# Reshaping a minibinder for a HutD-family protein

Our starting design was a 72-residue minibinder built from helices, strands and loops, and it had no reliably predicted way of sitting on its target, a HutD-family protein from Clostridia. The structures here were all computed, so take every effect on binding as a prediction rather than a measurement.

Target sequence: MELRHLTPDDYRTSRWSGGETCELLLLPEGTSYAERSFSLRVSSATVEDTHSVFTSLPGVRRFLSPLDGTLHLRHDGGSEITLAPLAVHAFDGGAHTECTGRARDFNLMLRGVSGSLRHVLGGTQTLTHDGIYGFFLPQGGVCAVNGDVHTLRPFDLLVLSRGRGACVTLPDTDALCFDAAL

Starting binder sequence: SRIPPDFDGDRVPVEDLVPLSEADAQAVLDARAAGDARGLSDELADVVRNPVAFVPIRDPAGRTVYYRLRRD

Structure prediction before any mutation:
């Protein structure tokens, strides 16, 4: 098992007049979003008070959660989907997806691997497979991994590789947790 | 608004998208496959050199329409 405690100093951030995108994690090492060579990408973005659209990413499964506001989505001209803060919505990255509303989001992208993103509140988990696991605490907090204490600030990311059998205890606050079969 | 050349966002304000004709989009795709942007306009050559500036979006009818990002 390998453990990485990532902070904003580790992230790649692009900022422009229309918003900001922060890439927290990109796996495998040496891949890129631009070349679409990744298996797993974690990002967080803001878009200014405008109507926005998602880049079409065929073969990519997406999980989206607003961190601090409400987002409204529409896929392929279908019914509107309203996401309250920390609601998690899974969708096909190849779809036509439009978005309205102002909130910082949290995105998990999976390509060619299975996995999920979930909102949880506290608890202890024993991890069941050797994949990638991530823990993100919007308000920060203290986690324990096999009894070892890790203090996460807001926007920190705790990443476990080959985590099967690890015991993770989360504080009684909101967490976004992901897993991927890498 | 200006989007930097290394912008890696996947959610783009609609106002920053400029549609490419099918011919121009195909020219960009062909140039990327060949590794060669010779013969393209400066605008399309910039799109070839900056992959994140070439934005595929599926329209509601299920077809892929290619856009370039608006330059400042």
């Amino acid at each position: 098992m390998e453990l990485r405690h990532l902070t904003p100093d580790d992230y790649r951030t692009s900022r422009w007049s229309g918003g900001e995108t922060c890439e927290l994690l990109l796996l495998p090492e040496g891949t890129s979003y631009a070349e679409r060579s990744f298996s797993l990408r974690v990002s967080s973005a803001t878009v200014e008070d405008t109507h926005s659209v998602f880049t079409s990413l065929p073969g990519v499964r997406r999980f989206l959660s607003p961190l601090d506001g409400t987002l409204h989505l529409r896929h392929d001209g279908g019914s509107e989907i309203t996401l309250a803060p920390l609601a998690v919505h899974a969708f096909d990255g190849g779809a036509h997806t439009e978005c309205t509303g102002r909130a910082r989001d949290f995105n998990l992208m999976l390509r060619g691997v299975s996995g999920s993103l979930r909102h949880v509140l506290g608890g202890t988990q024993t991890l069941t497979h050797d994949g990638i696991y991530g823990f993100f605490l919007p308000q920060g907090g203290v986690c324990a991994v096999n009894g070892d204490v890790h203090t996460l600030r807001p926007f920190d990311l705790l990443v476990l590789s080959r985590g099967r059998g690890a015991c993770v205890t989360l504080p009684d606050t909101d967490a976004l947790c992901f897993d991927a079969a890498l | 608004s200006r989007i930097p050349p290394d912008f890696d966002g996947d959610r783009v304000p609609v106002e920053d998208l400029v549609p490419l004709s099918e011919a121009d989009a195909q020219a960009v795709l062909d140039a990327r496959a060949a590794g060669d942007a010779r013969g393209l306009s400066d605008e399309l050559a910039d799109v070839v050199r900056n992959p994140v500036a070439f934005v595929p979006i599926r329209d509601p009818a299920g077809r892929t329409v290619y856009y370039r990002l608006r330059r400042d």

## 1. F7Q, E43R and I57K

Let's begin with three binder changes: Phe7 in a loop, Glu43 in the second helix and Ile57 in the third strand, none with known partners. This variant was predicted to bind worse than the start. It found no dependable placement either, so contacts could not explain the loss.

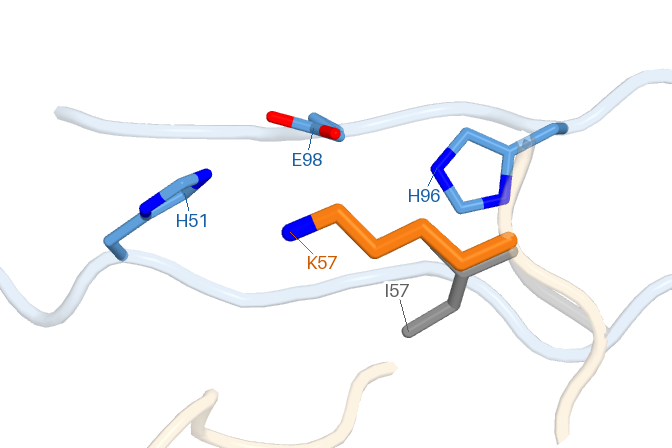
I57K near target His51, His96 and Glu98, with the old binder overlaid on the new pose, the old side chain gray, the new one orange and target residues blue. These views use one predicted model apiece and draw its polar contacts as dashes; the text goes by what most predictions agree on, which may be fewer bonds.

## 2. P5E

Next, the binder's Pro5, a loop residue with no assignable contacts, became a flexible, negatively charged glutamate. P5E yielded a binder expected to grip about as firmly as the start, and it was not kept. Glu5 made no consistent contact with the target, which may be why it mattered little.

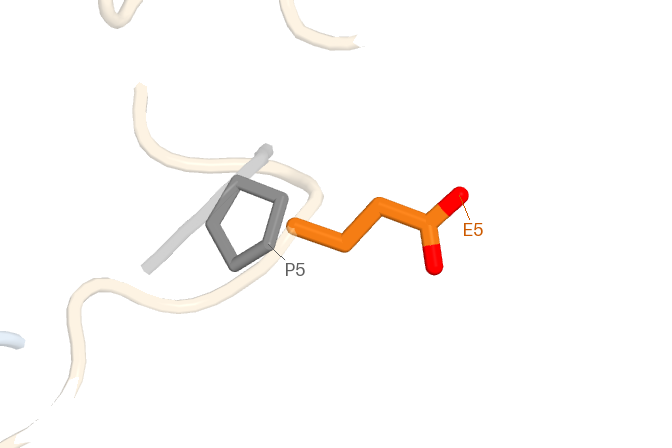
P5E, with no target residue near enough to be drawn.

## 3. L17E, I57V and R58G

Here the binder gained a charge at Leu17 in its second strand, while Ile57 was shortened and Arg58 lost its side chain in the third. Their original partners were unknown. With these changes, the predicted complex was less stable. Its arrangement remained uncertain, so we can't blame any one of them.

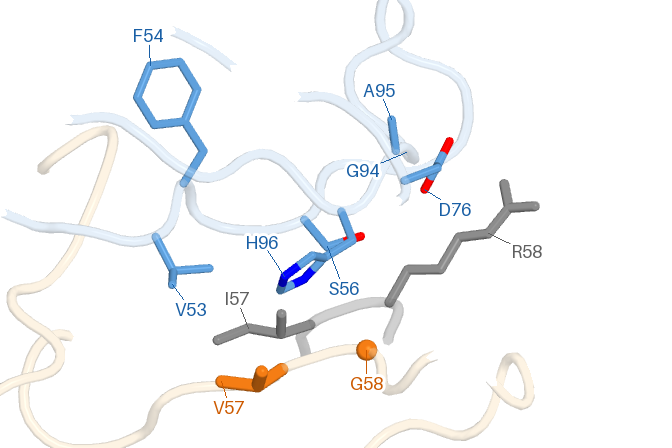
R58G and I57V near target Val53, Ser56, Asp76 and His96.

## 4. I57V

Now take I57V alone, which trimmed one carbon from a side chain in the still unplaced binder. Here the prediction was about the same binding, so the start remained the best design so far. Val57 only grazed the target's His96, suggesting that it contributed little.

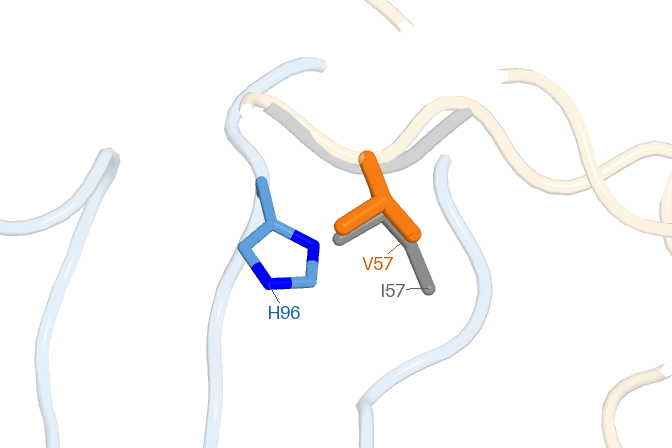
I57V beside target His96, with the old binder overlaid on the new pose.

## 5. S1N, F7W and P56H

This variant changed the binder's first residue, enlarged the ring at Phe7 and replaced Pro56 in the third strand, again with no known contacts to go on. The resulting binder was predicted to grip less firmly than the start. It had no trustworthy position on the target, leaving the cause open.

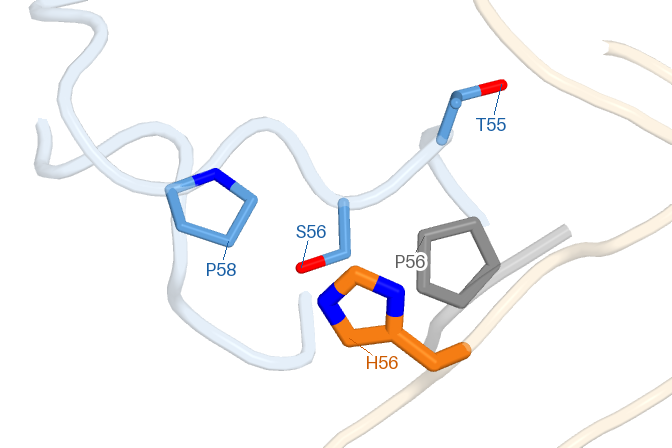
P56H near target Thr55, Ser56 and Pro58.

## 6. R11K

The binder's Arg11, in the first strand and without established partners, became lysine, keeping its positive charge on a smaller tip. Once the binder acquired R11K, the modelled complex was more stable, and this became the best design so far.

Now we had an interface to look at. Lys11 lay against the target's Val47 and Phe54 and formed a salt bridge with its Asp105, although the target's positive Arg62 was also close. Lysine probably suited this mixed site because its carbon chain could meet the hydrophobic residues while its compact amine reached the acid. Arginine's broader tip may have been harder to fit beside a like charge.

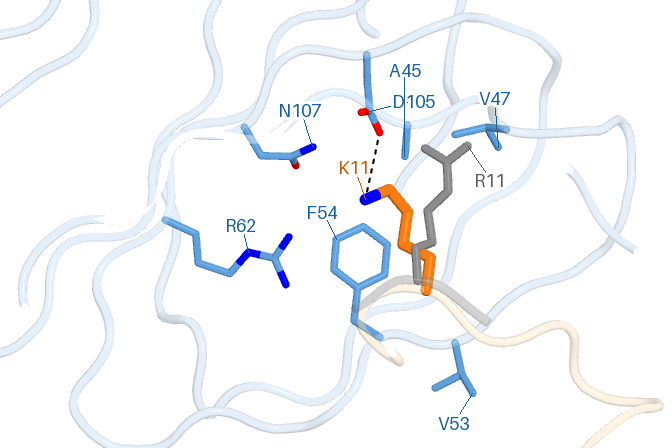
R11K among target Val47, Phe54, Arg62 and Asp105.

## 7. F7P, G9N and P56A

With Lys11 carried forward, three contacting binder residues changed. Phe7 had rested on target Trp16, Gly9 had hydrogen-bonded through its backbone to target Thr55, and Pro56 had touched that threonine while pairing backbones with target Ser56.

This variant was predicted to bind worse, and its placement became unreliable. Losing an aromatic contact or altering the backbone's preferred shape could each have hurt, but their effects were not separated.

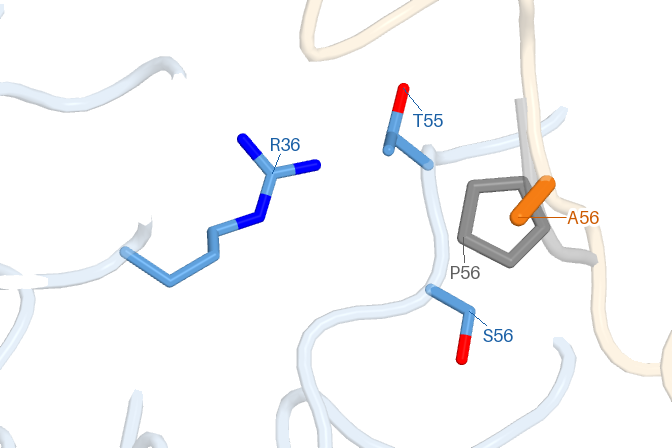
P56A near target Arg36, Thr55 and Ser56.

## 8. R58W

The binder's Arg58 lay against target Ala95 and His96, and its backbone hydrogen-bonded to target Ser56 and His96. R58W yielded a binder expected to grip far less firmly than the best design so far. No clear binding arrangement survived. A rigid, uncharged ring system was apparently a poor substitute for a flexible, positive side chain here.

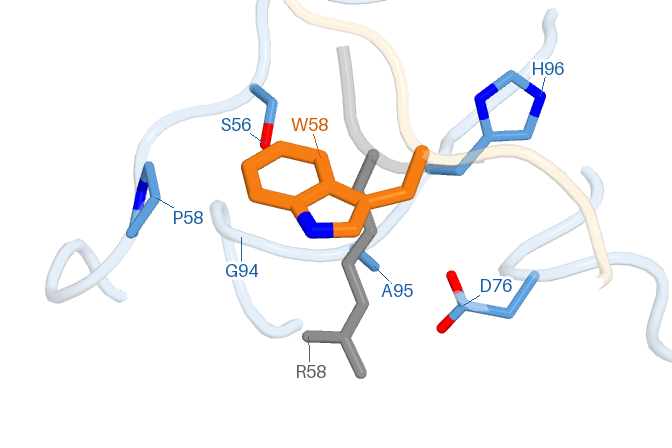
R58W near target Ser56, Asp76, Ala95 and His96.

## 9. F7Y

What about adding a hydroxyl to the binder's Phe7, the ring resting on target Trp16? With F7Y, the complex was predicted to be about as stable as before, and the change was set aside. Tyr7 still met that tryptophan, though binder Arg58 lost its packing against target His96. Either ring seemed able to do the job.

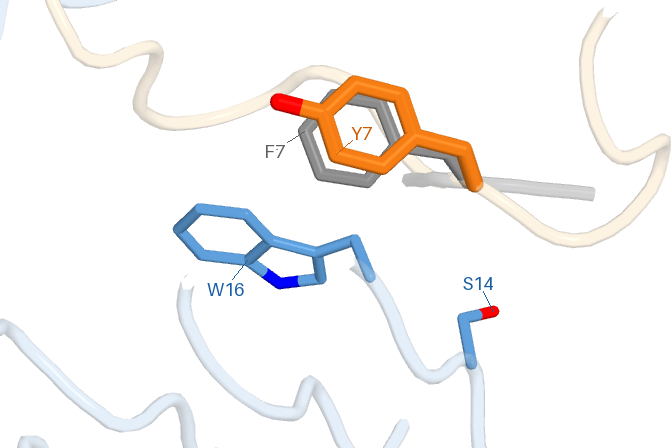
F7Y beside target Ser14 and Trp16.

## 10. F7W, K11R and D59H

This time the binder's Phe7, next to target Trp16, grew larger. Its Lys11, paired with target Asp105, reverted to arginine, and its Asp59, which only brushed target His96, became histidine.

The computed result was worse binding, with no settled placement. The reversion is a natural suspect, since lysine had beaten arginine on its own, but the other two changes may have contributed.

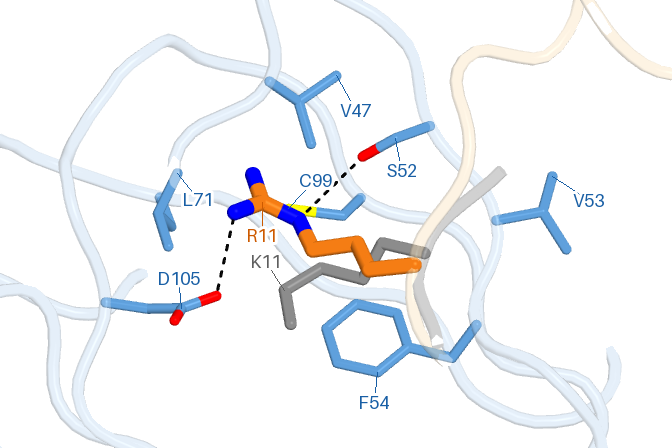
K11R among target Val47, Phe54 and Asp105.

## 11. I57W

The binder's Ile57 sat against target Val53, and tryptophan put a much larger hydrophobic group there. Compared with the best design so far, I57W gave a far weaker predicted grip. The binder could no longer be placed with confidence. Since the smaller valine had been tolerated in the starting design, too much bulk is a plausible explanation.

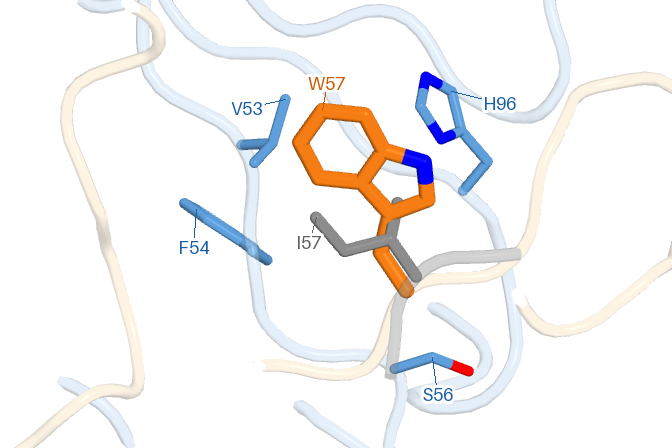
I57W near target Val53, Phe54, Ser56 and His96.

## 12. D8E, P13N and R58K

Two of these three changes preserved charge. The binder's Asp8 had touched target Thr21 and formed a salt bridge with target Arg41. Its Pro13 had met target Trp16, and its Arg58 had met target Ala95 and His96.

With all three changes, the modelled complex was less stable and its geometry uncertain. Side-chain length and shape may have mattered beyond charge, although replacing the proline could also account for the loss.

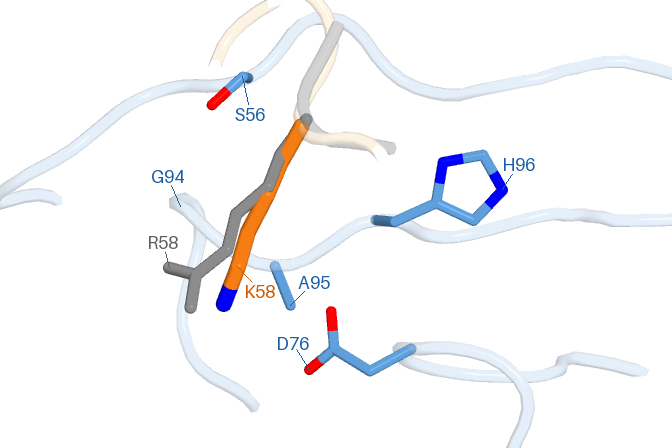
R58K near target Ser56, Asp76, Ala95 and His96.

## 13. F7Y, I57Q and A61S

Here tyrosine again replaced the binder's Phe7 beside target Trp16, and glutamine replaced its Ile57 beside target Val53. Its Ala61, in a loop without lasting target contact, became serine. This variant was predicted to bind far better, and all three changes were carried forward.

Gln57 kept the Val53 contact and added hydrogen bonds to the target's Phe54 backbone and His96. Tyr7 lay against target Ser14 and Trp16 and hydrogen-bonded to target Trp16 and Thr21. Ser61 found no regular partner.

Nearby contacts shifted too. Binder Asp8 gained a salt bridge with target Arg12 and a hydrogen bond to target Ser14, but left target Thr21. The backbone of binder Asp6 switched from that serine to that arginine, and binder Gly9 lost its bond to target Thr55.

Because F7Y alone had made little difference, glutamine is a tempting explanation: its stem can pack while its amide satisfies polar partners. But it was never tried alone, so the credit belongs to the combination.

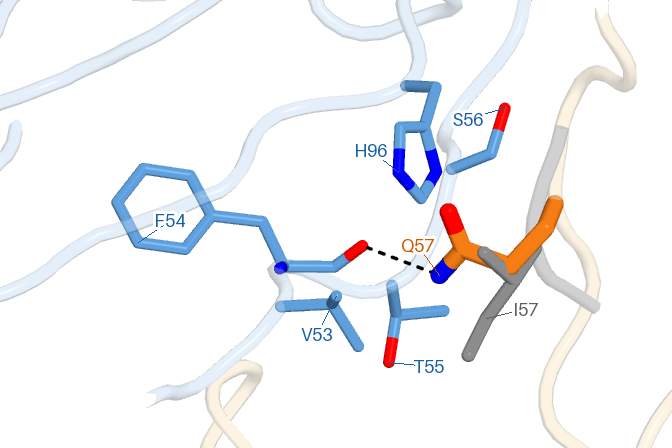
I57Q among target Val53, Phe54 and His96.

## 14. P13L

Back in the first strand, the binder's Pro13 had been touching target Trp16. P13L yielded a binder predicted to grip more firmly, making it the best design so far.

Leu13 reached the target's Ser17, Gly18 and Thr50. Binder Asp8 paired backbones with target Arg15 and returned to target Thr21, while binder Gly9 recovered its bond to target Thr55. In exchange, binder Ile3 and Pro4 left target Trp16, and binder Asp6 lost its bond to target Arg12. Leucine's longer reach may have helped, as may freeing the strand from proline's constraint.

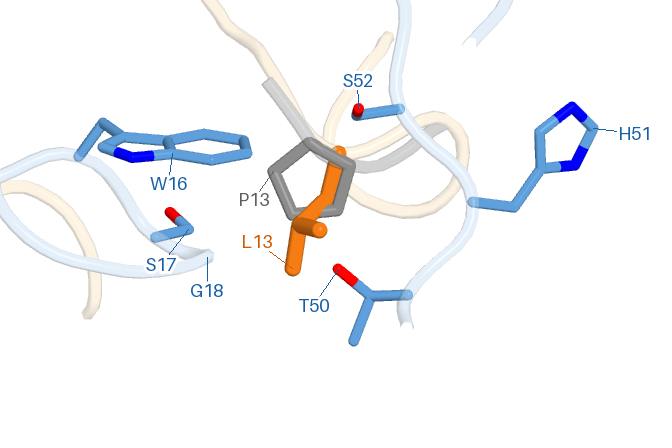
P13L near target Trp16, Ser17, Gly18 and Thr50.

## 15. L13H

The binder's new Leu13, lying against target Ser17, Gly18 and Thr50, then became histidine. With L13H, the complex was expected to be about equally stable, so leucine stayed. His13 concentrated on target Thr50, both touching it and hydrogen-bonding to it. That bond perhaps made up for the lost packing.

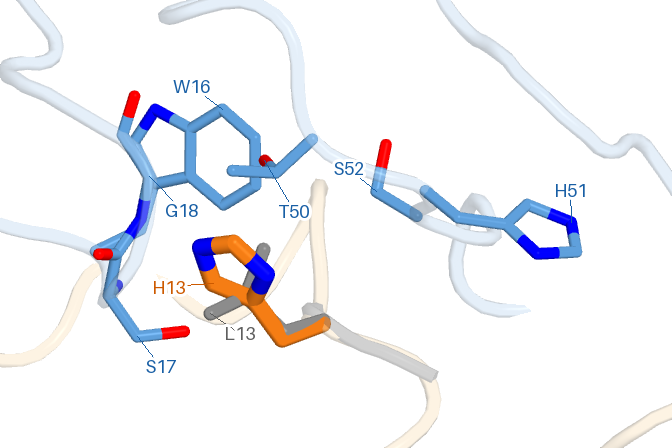
L13H near target Ser17, Gly18 and Thr50.

## 16. Y7N, V14Q and Q57L

By this point, the binder's Tyr7 rested on target Arg15 and Trp16. Its loop residue Val14 touched target His51 and Ser52, pairing backbones with the histidine, and its Gln57 engaged target Val53, Phe54 and His96. The variant replacing all three was predicted to bind far worse.

Asn7 still touched target Trp16 and paired backbones with target Arg15. Gln14 kept its backbone bond and met target His51 and Val53. Leu57 lay against target Val53 and His96 without glutamine's hydrogen bonds. Elsewhere, binder Arg58 gained a backbone bond to target His96, but binder Asp8, Asp10 and Val52 lost contacts with target Arg15, Met109 and Ala34, respectively. Losing the amide at 57 and the ring at 7 plausibly hurt, though we can't apportion the damage.

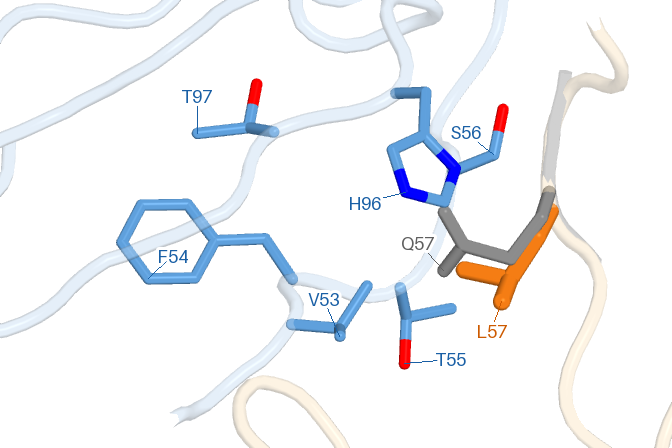
Q57L among target Val53, Phe54 and His96.

## 17. R58F

In the best design so far, the binder's Arg58 formed salt bridges with target Asp76 and Asp92 and touched target Ala95. R58F gave a binder with a far weaker modelled grip, so arginine stayed.

Phe58 settled against the target's Pro58 and Gly94 instead. Binder Asp10 also lost a backbone hydrogen bond to target Thr55, and binder Gln57 lost its packing against target Val53. As with tryptophan, an aromatic ring apparently could not replace arginine beside this acidic patch.

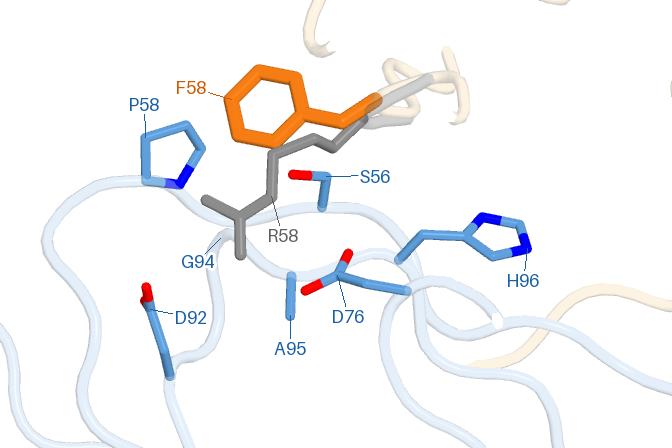
R58F near target Pro58, Asp76, Asp92 and Gly94.

## What this target wants from a binder

The best design overall was variant 14, carrying F7Y, R11K, P13L, I57Q and A61S. It was predicted to bind far better than the start, with a confidently modelled interface.

Final binder sequence: SRIPPDYDGDKVLVEDLVPLSEADAQAVLDARAAGDARGLSDELADVVRNPVAFVPQRDPSGRTVYYRLRRD

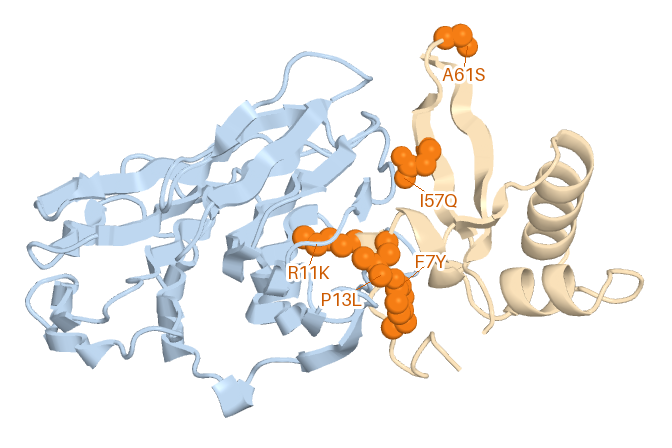
The whole final complex, with the target pale blue, the binder pale orange and the side chains that differ from the start as orange spheres.

So what should you take away? The predictions favored a framework of backbone hydrogen bonds, joining binder Asp8, Asp10, Val12, Val14 and Pro56 to target Arg15, Thr55, Val53, His51 and Ser56, respectively. Charges were matched around it, with binder Asp8 and Asp10 facing target Arg41 and Arg62.

Single changes gave the clearest preferences. At binder position 11, the predictions favored lysine, reaching past the target's hydrophobic residues to its Asp105 and Asn107. At 58 they favored arginine, facing target Asp76 and Asp92, and at 13 leucine or histidine, against target Thr50. With less certainty, because the changes mostly came in groups, they favored a hydrogen-bonding glutamine at 57 and tyrosine or phenylalanine at 7, against target Trp16.

They argued against tryptophan at 57, aromatic rings at 58, and a return to arginine at 11 or proline at 13. Nor did they treat like charges as interchangeable: on this surface, the shape of the side chain carrying the charge appeared to matter too.